Scientist: The target is a phage integrase SAM-like domain-containing protein from Faecalibacterium.

Its sequence is: MRNRDLRPAARPNPTIQQAFERFQKYNRLKNLSQGSLDFYAAKGRSFFRFLGDTEQPIHTITEETVEDYIFYMKDQKLHDTTINTNLRMVRAFCTGVWKKAIWKSIRSD

The starting nanobody, numbered sequentially along the chain, is: EVQLQASGGGLVQAGGSLRLSCAASGSTSDIFQMAWYRQSPGKERELVAKSVDSYPKYADSVKGRFTISNDAAKNTVDLQMNSLKPEDTAVYYCNAASYDSSSSVYRNKSVWGQGTQVTVSS

Co-folded model of the target and the binder:
């Protein structure tokens, strides 16, 4: 396939799922504790439940997405401490994406 | 396996209304979310509306005009589209998200309907 089209292929647009898998790989490479990795996995599942289709491109997550997640958690009557710990994962994930650590891993080709 | 059947698309004049309906069948017990997306030619598919544990989420461009309703017992999701505009013209897709309970790693599994054309003429 690569030799049949001499024009550059469209750049891969990582999905939310792919970005999260890379985020966890990056965390393992940084030697985060197993407790931290488990924390991110559990909170990631909570966020993915809210998102639904995680095969969408990562850029569909915006500040508005995070605001809506907060409203959703309040609507579900979660305690403030649970909301805050869920948001710690979301912030760490988004920061990793924006600081290019995850992007460099995904786009190194 | 989950299968989605969508209906209700068509041609309508600006200012008109349409109601889309989607029903899930098959192995529906793991479905936790149903949603409507749309795609215009040359654009990415975008979320129009979803219902997450009875919490509705809408795209900004449709707020106040579209209403999502879901019946979890019947595994259906409907989209009432009022005050339609030419920019609402797109193929509308129903989506169901479910857990992959056979995996040791938590993953969402998405199933897509075939799509139904909505065309809004000026």
């Amino acid at each position: 396939m690569r030799n049949r089209d001499l024009r550059p292929a469209a750049r891969p647009n990582p999905t939310i799922q792919q970005a999260f898998e890379r985020f966890q790989k990056y965390n393992r490479l940084k030697n985060l504790s197993q407790g931290s990795l488990d924390f991110y996995a559990a909170k990631g599942r909570s966020f993915f439940r809210f998102l639904g289709d995680t095969e969408q491109p990562i850029h569909t997550i915006t500040e508005e997405t995070v605001e809506d997640y907060i409203f959703y958690m309040k609507d579900q009557k979660l305690h403030d401490t649970t909301i805050n710990t869920n948001l710690r994962m979301v912030r760490a994930f988004c920061t990793g994406v924006w600081k290019k650590a995850i992007w460099k891993s995904i786009r190194s080709d | 396996e989950v299968q989605l059947q969508a209906s209700g698309g068509g041609l309508v004049q600006a200012g008109g209304s349409l109601r889309l309906s989607c029903a899930a069948s098959g192995s529906t017990s793991d479905i936790f979310q149903m949603a409507w997306y749309r795609q215009s030619p040359g654009k990415e598919r975008e979320l129009v509306a979803k219902s997450v544990d009875s919490y509705p989420k809408y795209a900004d461009s449709v707020k106040g005009r579209f209403t999502i309703s879901n019946d979890a017992a019947k595994n259906t999701v409907d989209l009432q589209m009022n005050s339609l505009k030419p920019e609402d013209t797109a193929v509308y897709y129903c989506n169901a998200a479910s857990y992959d309970s056979s995996s040791s790693v938590y993953r969402n599994k998405s199933v897509w309907g075939q799509g139904t054309q909505v065309t809004v003429s000026s």

Colleague: The structures and outcomes are all computed predictions about the interface, and none is measured.

Scientist: The first step is N95→D in the binder's CDR3, where the asparagine only grazes target D53. Is the variant expected to keep, gain or lose binding?

Colleague: It is expected to lose a great deal, and it has no reliable placement on the target. A negative charge beside the target's aspartate probably causes repulsion. The starting design remains the baseline.

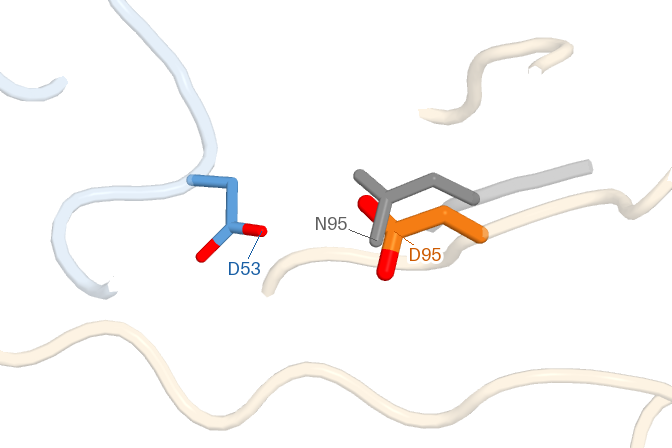
N95→D beside target D53, with the old side chain gray, the new one orange and target residues blue. Only one of the repeated predictions is pictured each time, with dashes for its possible hydrogen bonds; the text goes by what most predictions agree on, which may be fewer bonds.

Scientist: Binder S110, in CDR3, hydrogen-bonds to target D53. Is it true that S110→A would leave binding unaffected?

Colleague: Yes, essentially, in the prediction. Alanine rests against target D53, while binder N95 now touches that aspartate and hydrogen-bonds to it, which may compensate. The baseline keeps serine.

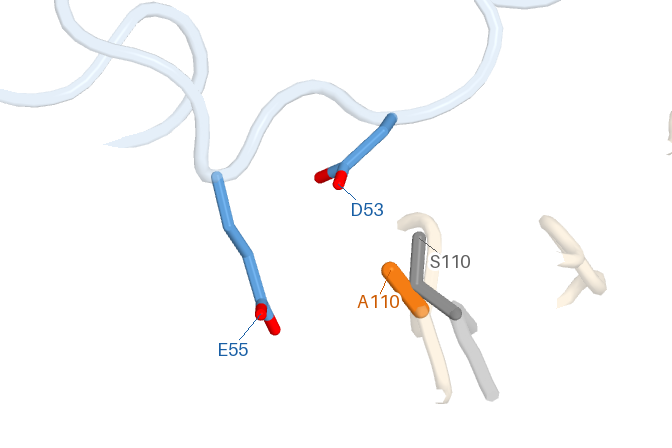
S110→A with target D53 and E55.

Scientist: Next come Q33→L in CDR1 and N108→Q in CDR3. Q33 hydrogen-bonds to the target backbone at R49 and F50. N108 does so at F48 and G52, and also leans on F48. Is the pair a help, a hindrance or neither?

Colleague: A large predicted hindrance, with no dependable bound structure. Disrupted backbone hydrogen bonds are a plausible cause, but this step cannot divide the blame. Neither edit is kept.

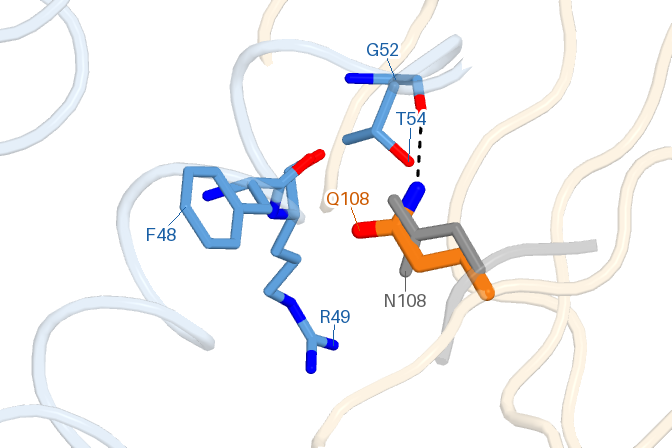
N108→Q with target F48, R49, G52 and T54.

Scientist: Binder F32, in CDR1, lies against target R49 and G52. Should F32→Y keep, gain or lose binding?

Colleague: It is predicted to lose heavily, so F32 stays. The complex is too uncertain to show why. Perhaps the ring sits so close to the target that an added hydroxyl finds neither room nor a partner.

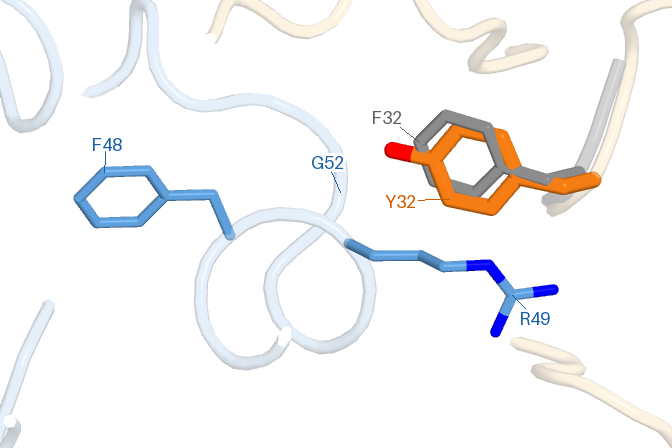
F32→Y with target F48, R49 and G52.

Scientist: The binder's own D53, in CDR2, forms a salt bridge with target R49, touches and hydrogen-bonds to Y72, and bonds through its backbone to Q76. Would D53→L leave binding unaffected?

Colleague: No, predicted binding drops sharply, and no trustworthy pose emerges. Leucine is roughly similar in shape to aspartate but offers no charge or side-chain hydrogen bond, which likely explains the loss. Aspartate stays.

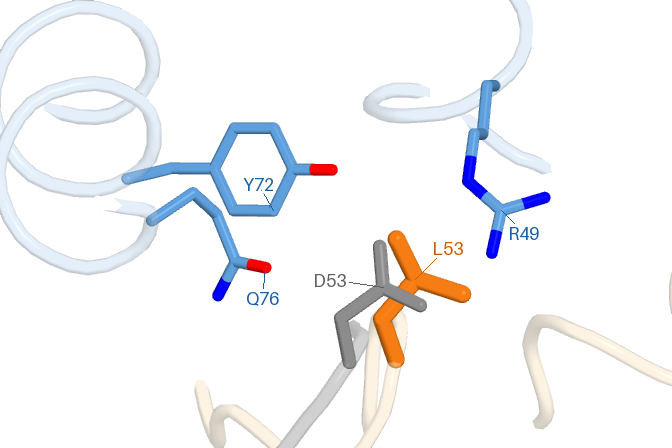
D53→L overlaid on the baseline pose, with target R49, Y72 and Q76.

Scientist: Binder Y55, in CDR2, sits against target F71, Y72 and D75. What is your verdict on Y55→W?

Colleague: A predicted help, and it becomes the baseline. Tryptophan keeps those contacts and reaches target F50 and D68, while binder Y99 settles against target R45. The larger ring system probably covers this partly aromatic helical surface more fully.

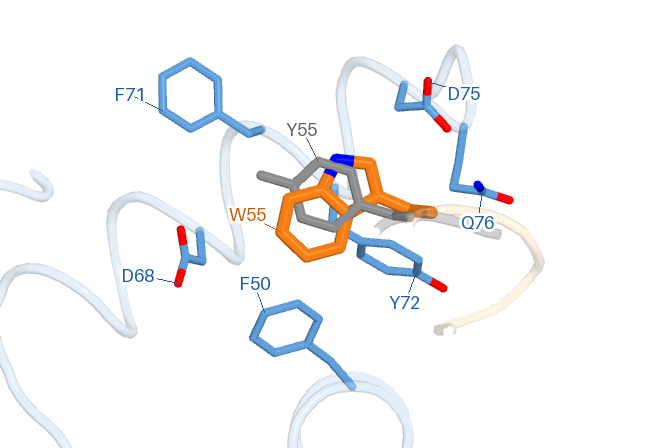
Y55→W with target F50, D68, F71, Y72, D75 and Q76.

Scientist: Now take Q33→L alone. In this baseline the glutamine hydrogen-bonds to the backbone of target R49. Is binding likely to hold, rise or fall?

Colleague: It is predicted to fall, so the edit is dropped. Leucine only brushes target R49, F50, L51 and G52, and binder F32 loses contact with G52. Exposed backbone needs a polar partner, and such light nonpolar contact seems a poor substitute.

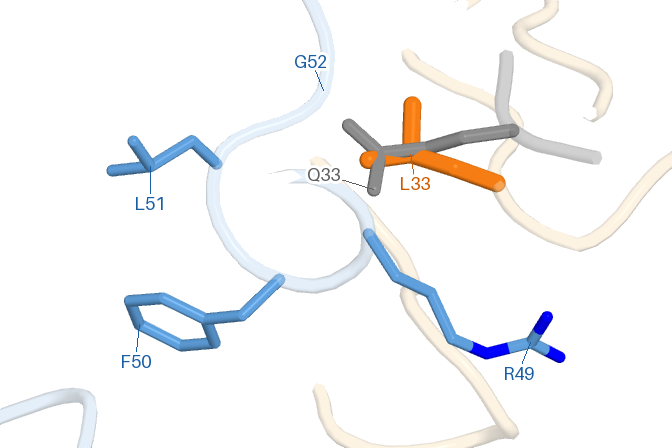
Q33→L with target R49, F50, L51 and G52.

Scientist: Q33→S changes that same glutamine, together with N95→R at the position grazing target D53. Would binding be unchanged?

Colleague: No, modelled binding drops. Serine makes no lasting contact, though arginine bonds to the backbone of target G52 and lies against target D53. Binder Y106 gains target F20, but binder F32, Y99 and S110 lose interactions with target G52, R45 and D53, respectively. Serine may be too short, or arginine may disturb its neighbours. Neither is carried forward.

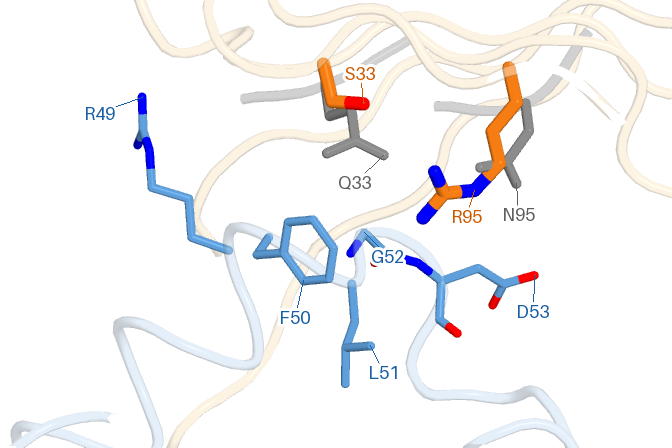
Q33→S and N95→R with target R49, F50, L51, G52 and D53.

Scientist: Binder Y99, in CDR3, rests on target R45. Is Y99→V a help, a hindrance or neither?

Colleague: Neither, really, as predicted. Valine has no persistent contact with the target, which suggests that the ring's contact contributes little. The baseline keeps tyrosine.

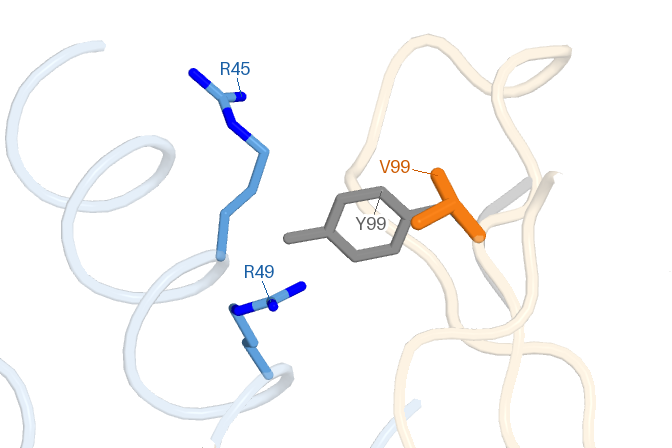
Y99→V with target R45 and R49.

Scientist: D53→Y replaces the binder aspartate that engages target R49, Y72 and Q76. Do you expect it to keep, gain or lose binding?

Colleague: A severe loss is predicted, with no credible docking arrangement. Tyrosine can hydrogen-bond, but it is bulky and neutral, so it presumably cannot replace a compact carboxylate beside the target's arginine. The edit is set aside.

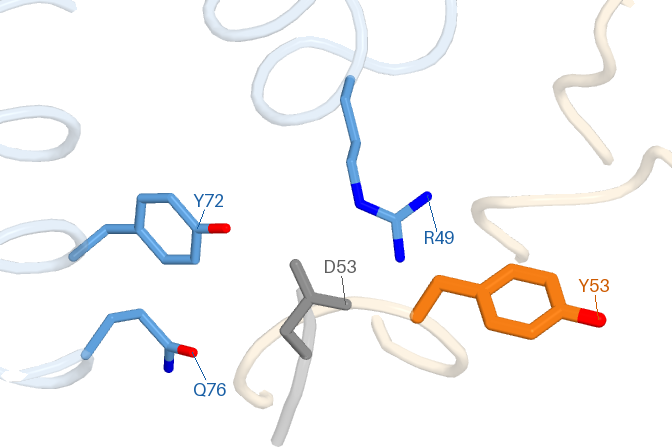
D53→Y overlaid on the baseline pose, with target R49, Y72 and Q76.

Scientist: Binder W55 covers target F50, D68, F71, Y72 and D75. Is it true that W55→N would make no difference?

Colleague: No, computed binding falls steeply, and the binder's position becomes uncertain. A small polar amide probably cannot supply the broad packing that tyrosine or tryptophan gives here. W55 stays.

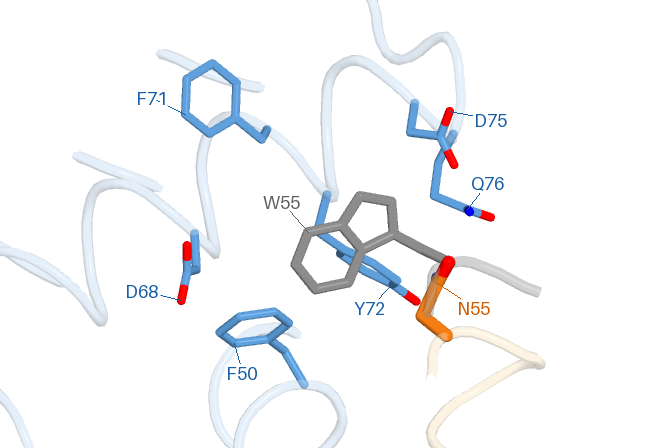
W55→N with target F50, D68, F71, Y72, D75 and Q76.

Scientist: How do you judge binder D53→Q, which puts an amide where the carboxylate meets target R49 and Y72?

Colleague: A major hindrance in the prediction, so it is not kept. Only the bond from its backbone to target Q76 survives. Binder F32 also loses target G52, and W55 loses target F71. Alongside leucine and tyrosine, this suggests that the site needs aspartate's charge, its short reach, or both.

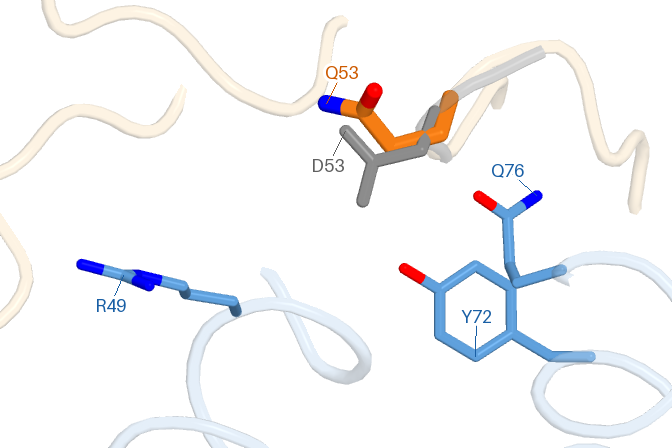
D53→Q with target R49, Y72 and Q76.

Scientist: This step pairs S104→P and Y106→A in CDR3. S104 has no stable target contact, while Y106 touches and hydrogen-bonds to target R45. Is binding kept, gained or lost?

Colleague: A gain is predicted, and both edits enter the baseline. Proline makes no regular contact either. Alanine nestles against target F20, G44, R45 and F48, and its backbone hydrogen-bonds to Q17. The smaller side chain may let the loop approach the helices, and proline may stiffen it, but their contributions cannot be separated.

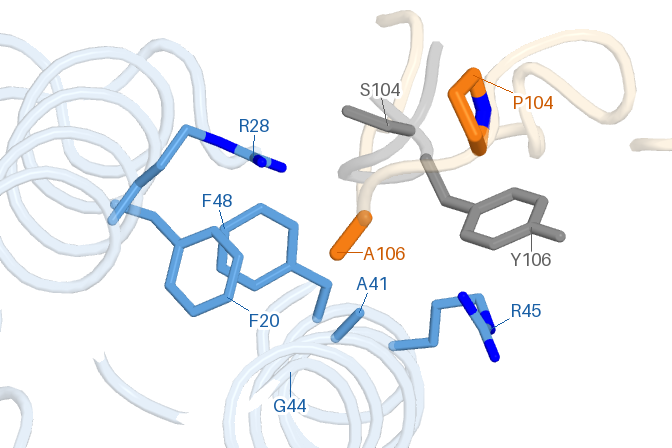
Y106→A and S104→P with target F20, R28, A41, G44, R45 and F48.

Scientist: Binder Y58, in CDR2, has no sustained contact with the target. Would Y58→E leave binding as it is?

Colleague: No, predicted binding rises, and this becomes the baseline. Glutamate does not engage the target either. Binder K50 gains packing with target F50, and S110 with target D53. Meanwhile, K50 loses its bond to target L51's backbone, binder V52 leaves target F50, and binder D53 loses its backbone bond to target Q76. These mixed shifts do not explain the gain.

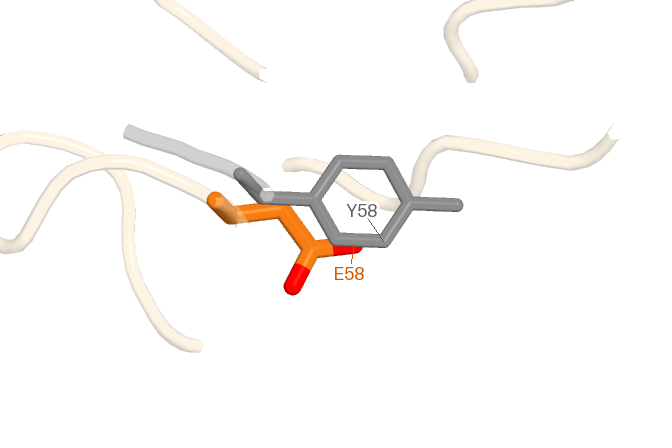
Y58→E, with no target residue near enough to be drawn.

Scientist: What about K50→E with W55→N, both in CDR2? The lysine touches target F50 and bonds to its backbone, and the tryptophan covers the patch around target Y72. Help, hindrance or neither?

Colleague: A strong predicted hindrance, leaving no convincing complex, and neither edit is kept. W55→N is very damaging alone in the earlier step and could account for this, so the effect of K50→E remains unknown.

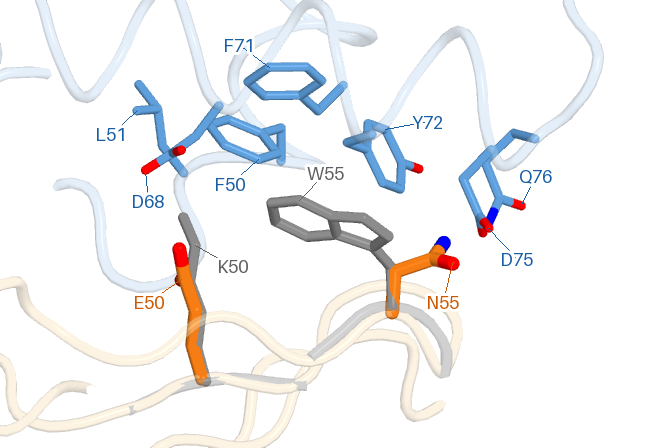
W55→N and K50→E overlaid on the baseline pose, with target F50, L51, D68, F71, Y72, D75 and Q76.

Scientist: Y99→F removes the hydroxyl from the binder ring resting on target R45. Should binding hold, rise or fall?

Colleague: It is expected to hold about level, so the baseline stands. Phenylalanine touches target R45 and R49. As with valine, the side chain's identity seems to matter little.

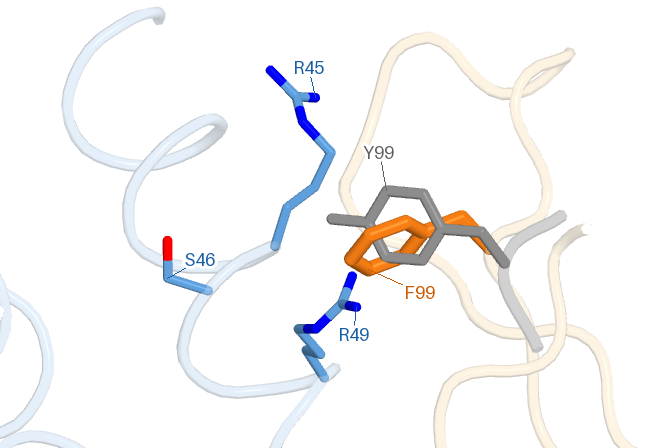
Y99→F with target R45, S46 and R49.

Scientist: Binder N108 still hydrogen-bonds to the backbone of target F48 and G52 and leans on F48. Would N108→F leave binding unaffected?

Colleague: No, modelled binding drops, and asparagine stays. Phenylalanine lies against target F48, R49 and G52 without those bonds. Binder V52 and D60 gain contact with target F50 and E64, respectively, but binder Y37, Y99 and A106 lose their links to target Q56, R45 and Q17. The added packing apparently cannot repay the lost hydrogen bonds.

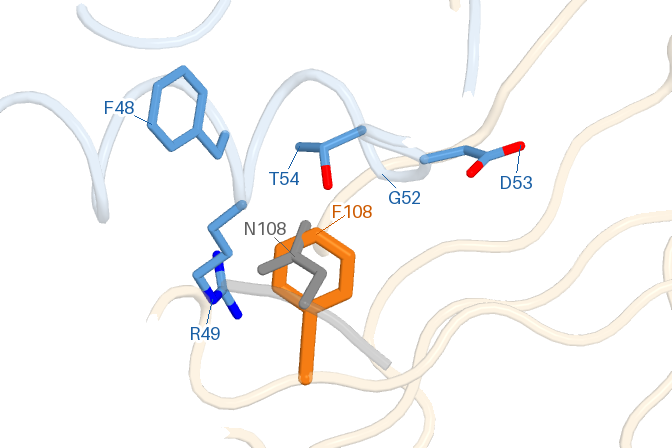
N108→F with target F48, R49, G52, D53 and T54.

Scientist: Which design comes out best overall?

Colleague: The one carrying Y55→W, Y58→E, S104→P and Y106→A, which is predicted to bind far better than the start.

Its sequence is: EVQLQASGGGLVQAGGSLRLSCAASGSTSDIFQMAWYRQSPGKERELVAKSVDSWPKEADSVKGRFTISNDAAKNTVDLQMNSLKPEDTAVYYCNAASYDSSSPVARNKSVWGQGTQVTVSS

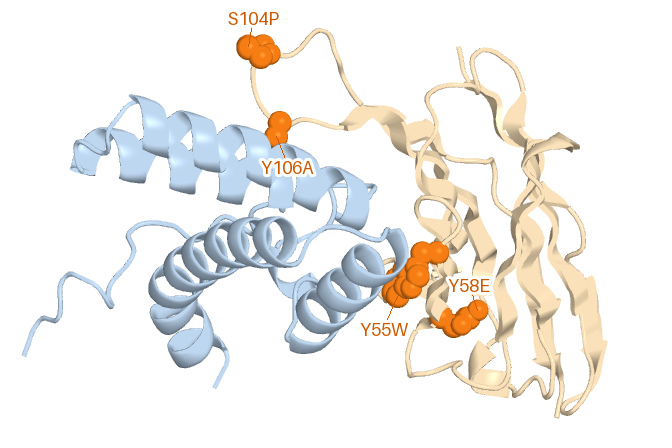
The whole final complex, with the target pale blue, the binder pale orange and side chains that differ from the start as orange spheres.

Scientist: What does this target want from a binder?

Colleague: In CDR2, the predictions favor aspartate at binder position 53, pairing with target R49 and hydrogen-bonding to Y72. They also favor a large aromatic at 55, preferably tryptophan, spread across target F50, D68, F71, Y72 and D75.

The target backbone from F48 to G52 appears to want polar partners of suitable reach, which binder Q33 and N108 provide, with binder F32 lying against target R49. Binder K50 also bonds to that backbone, while K57 forms salt bridges with target E64 and D68, and R107 with target E21, though no step isolates their worth.

In CDR3, the predictions favor proline at 104 together with alanine at 106, which sits close against the target's helices. Glutamate at binder 58 is favored for unclear reasons. Position 99 tolerates valine or phenylalanine, and 110 tolerates alanine.

They argue against an acid at binder 95 beside target D53, a hydroxyl on the ring at 32, a neutral replacement at 53, a small polar residue at 55, and trading the hydrogen bonds at 33 or 108 for hydrophobic bulk.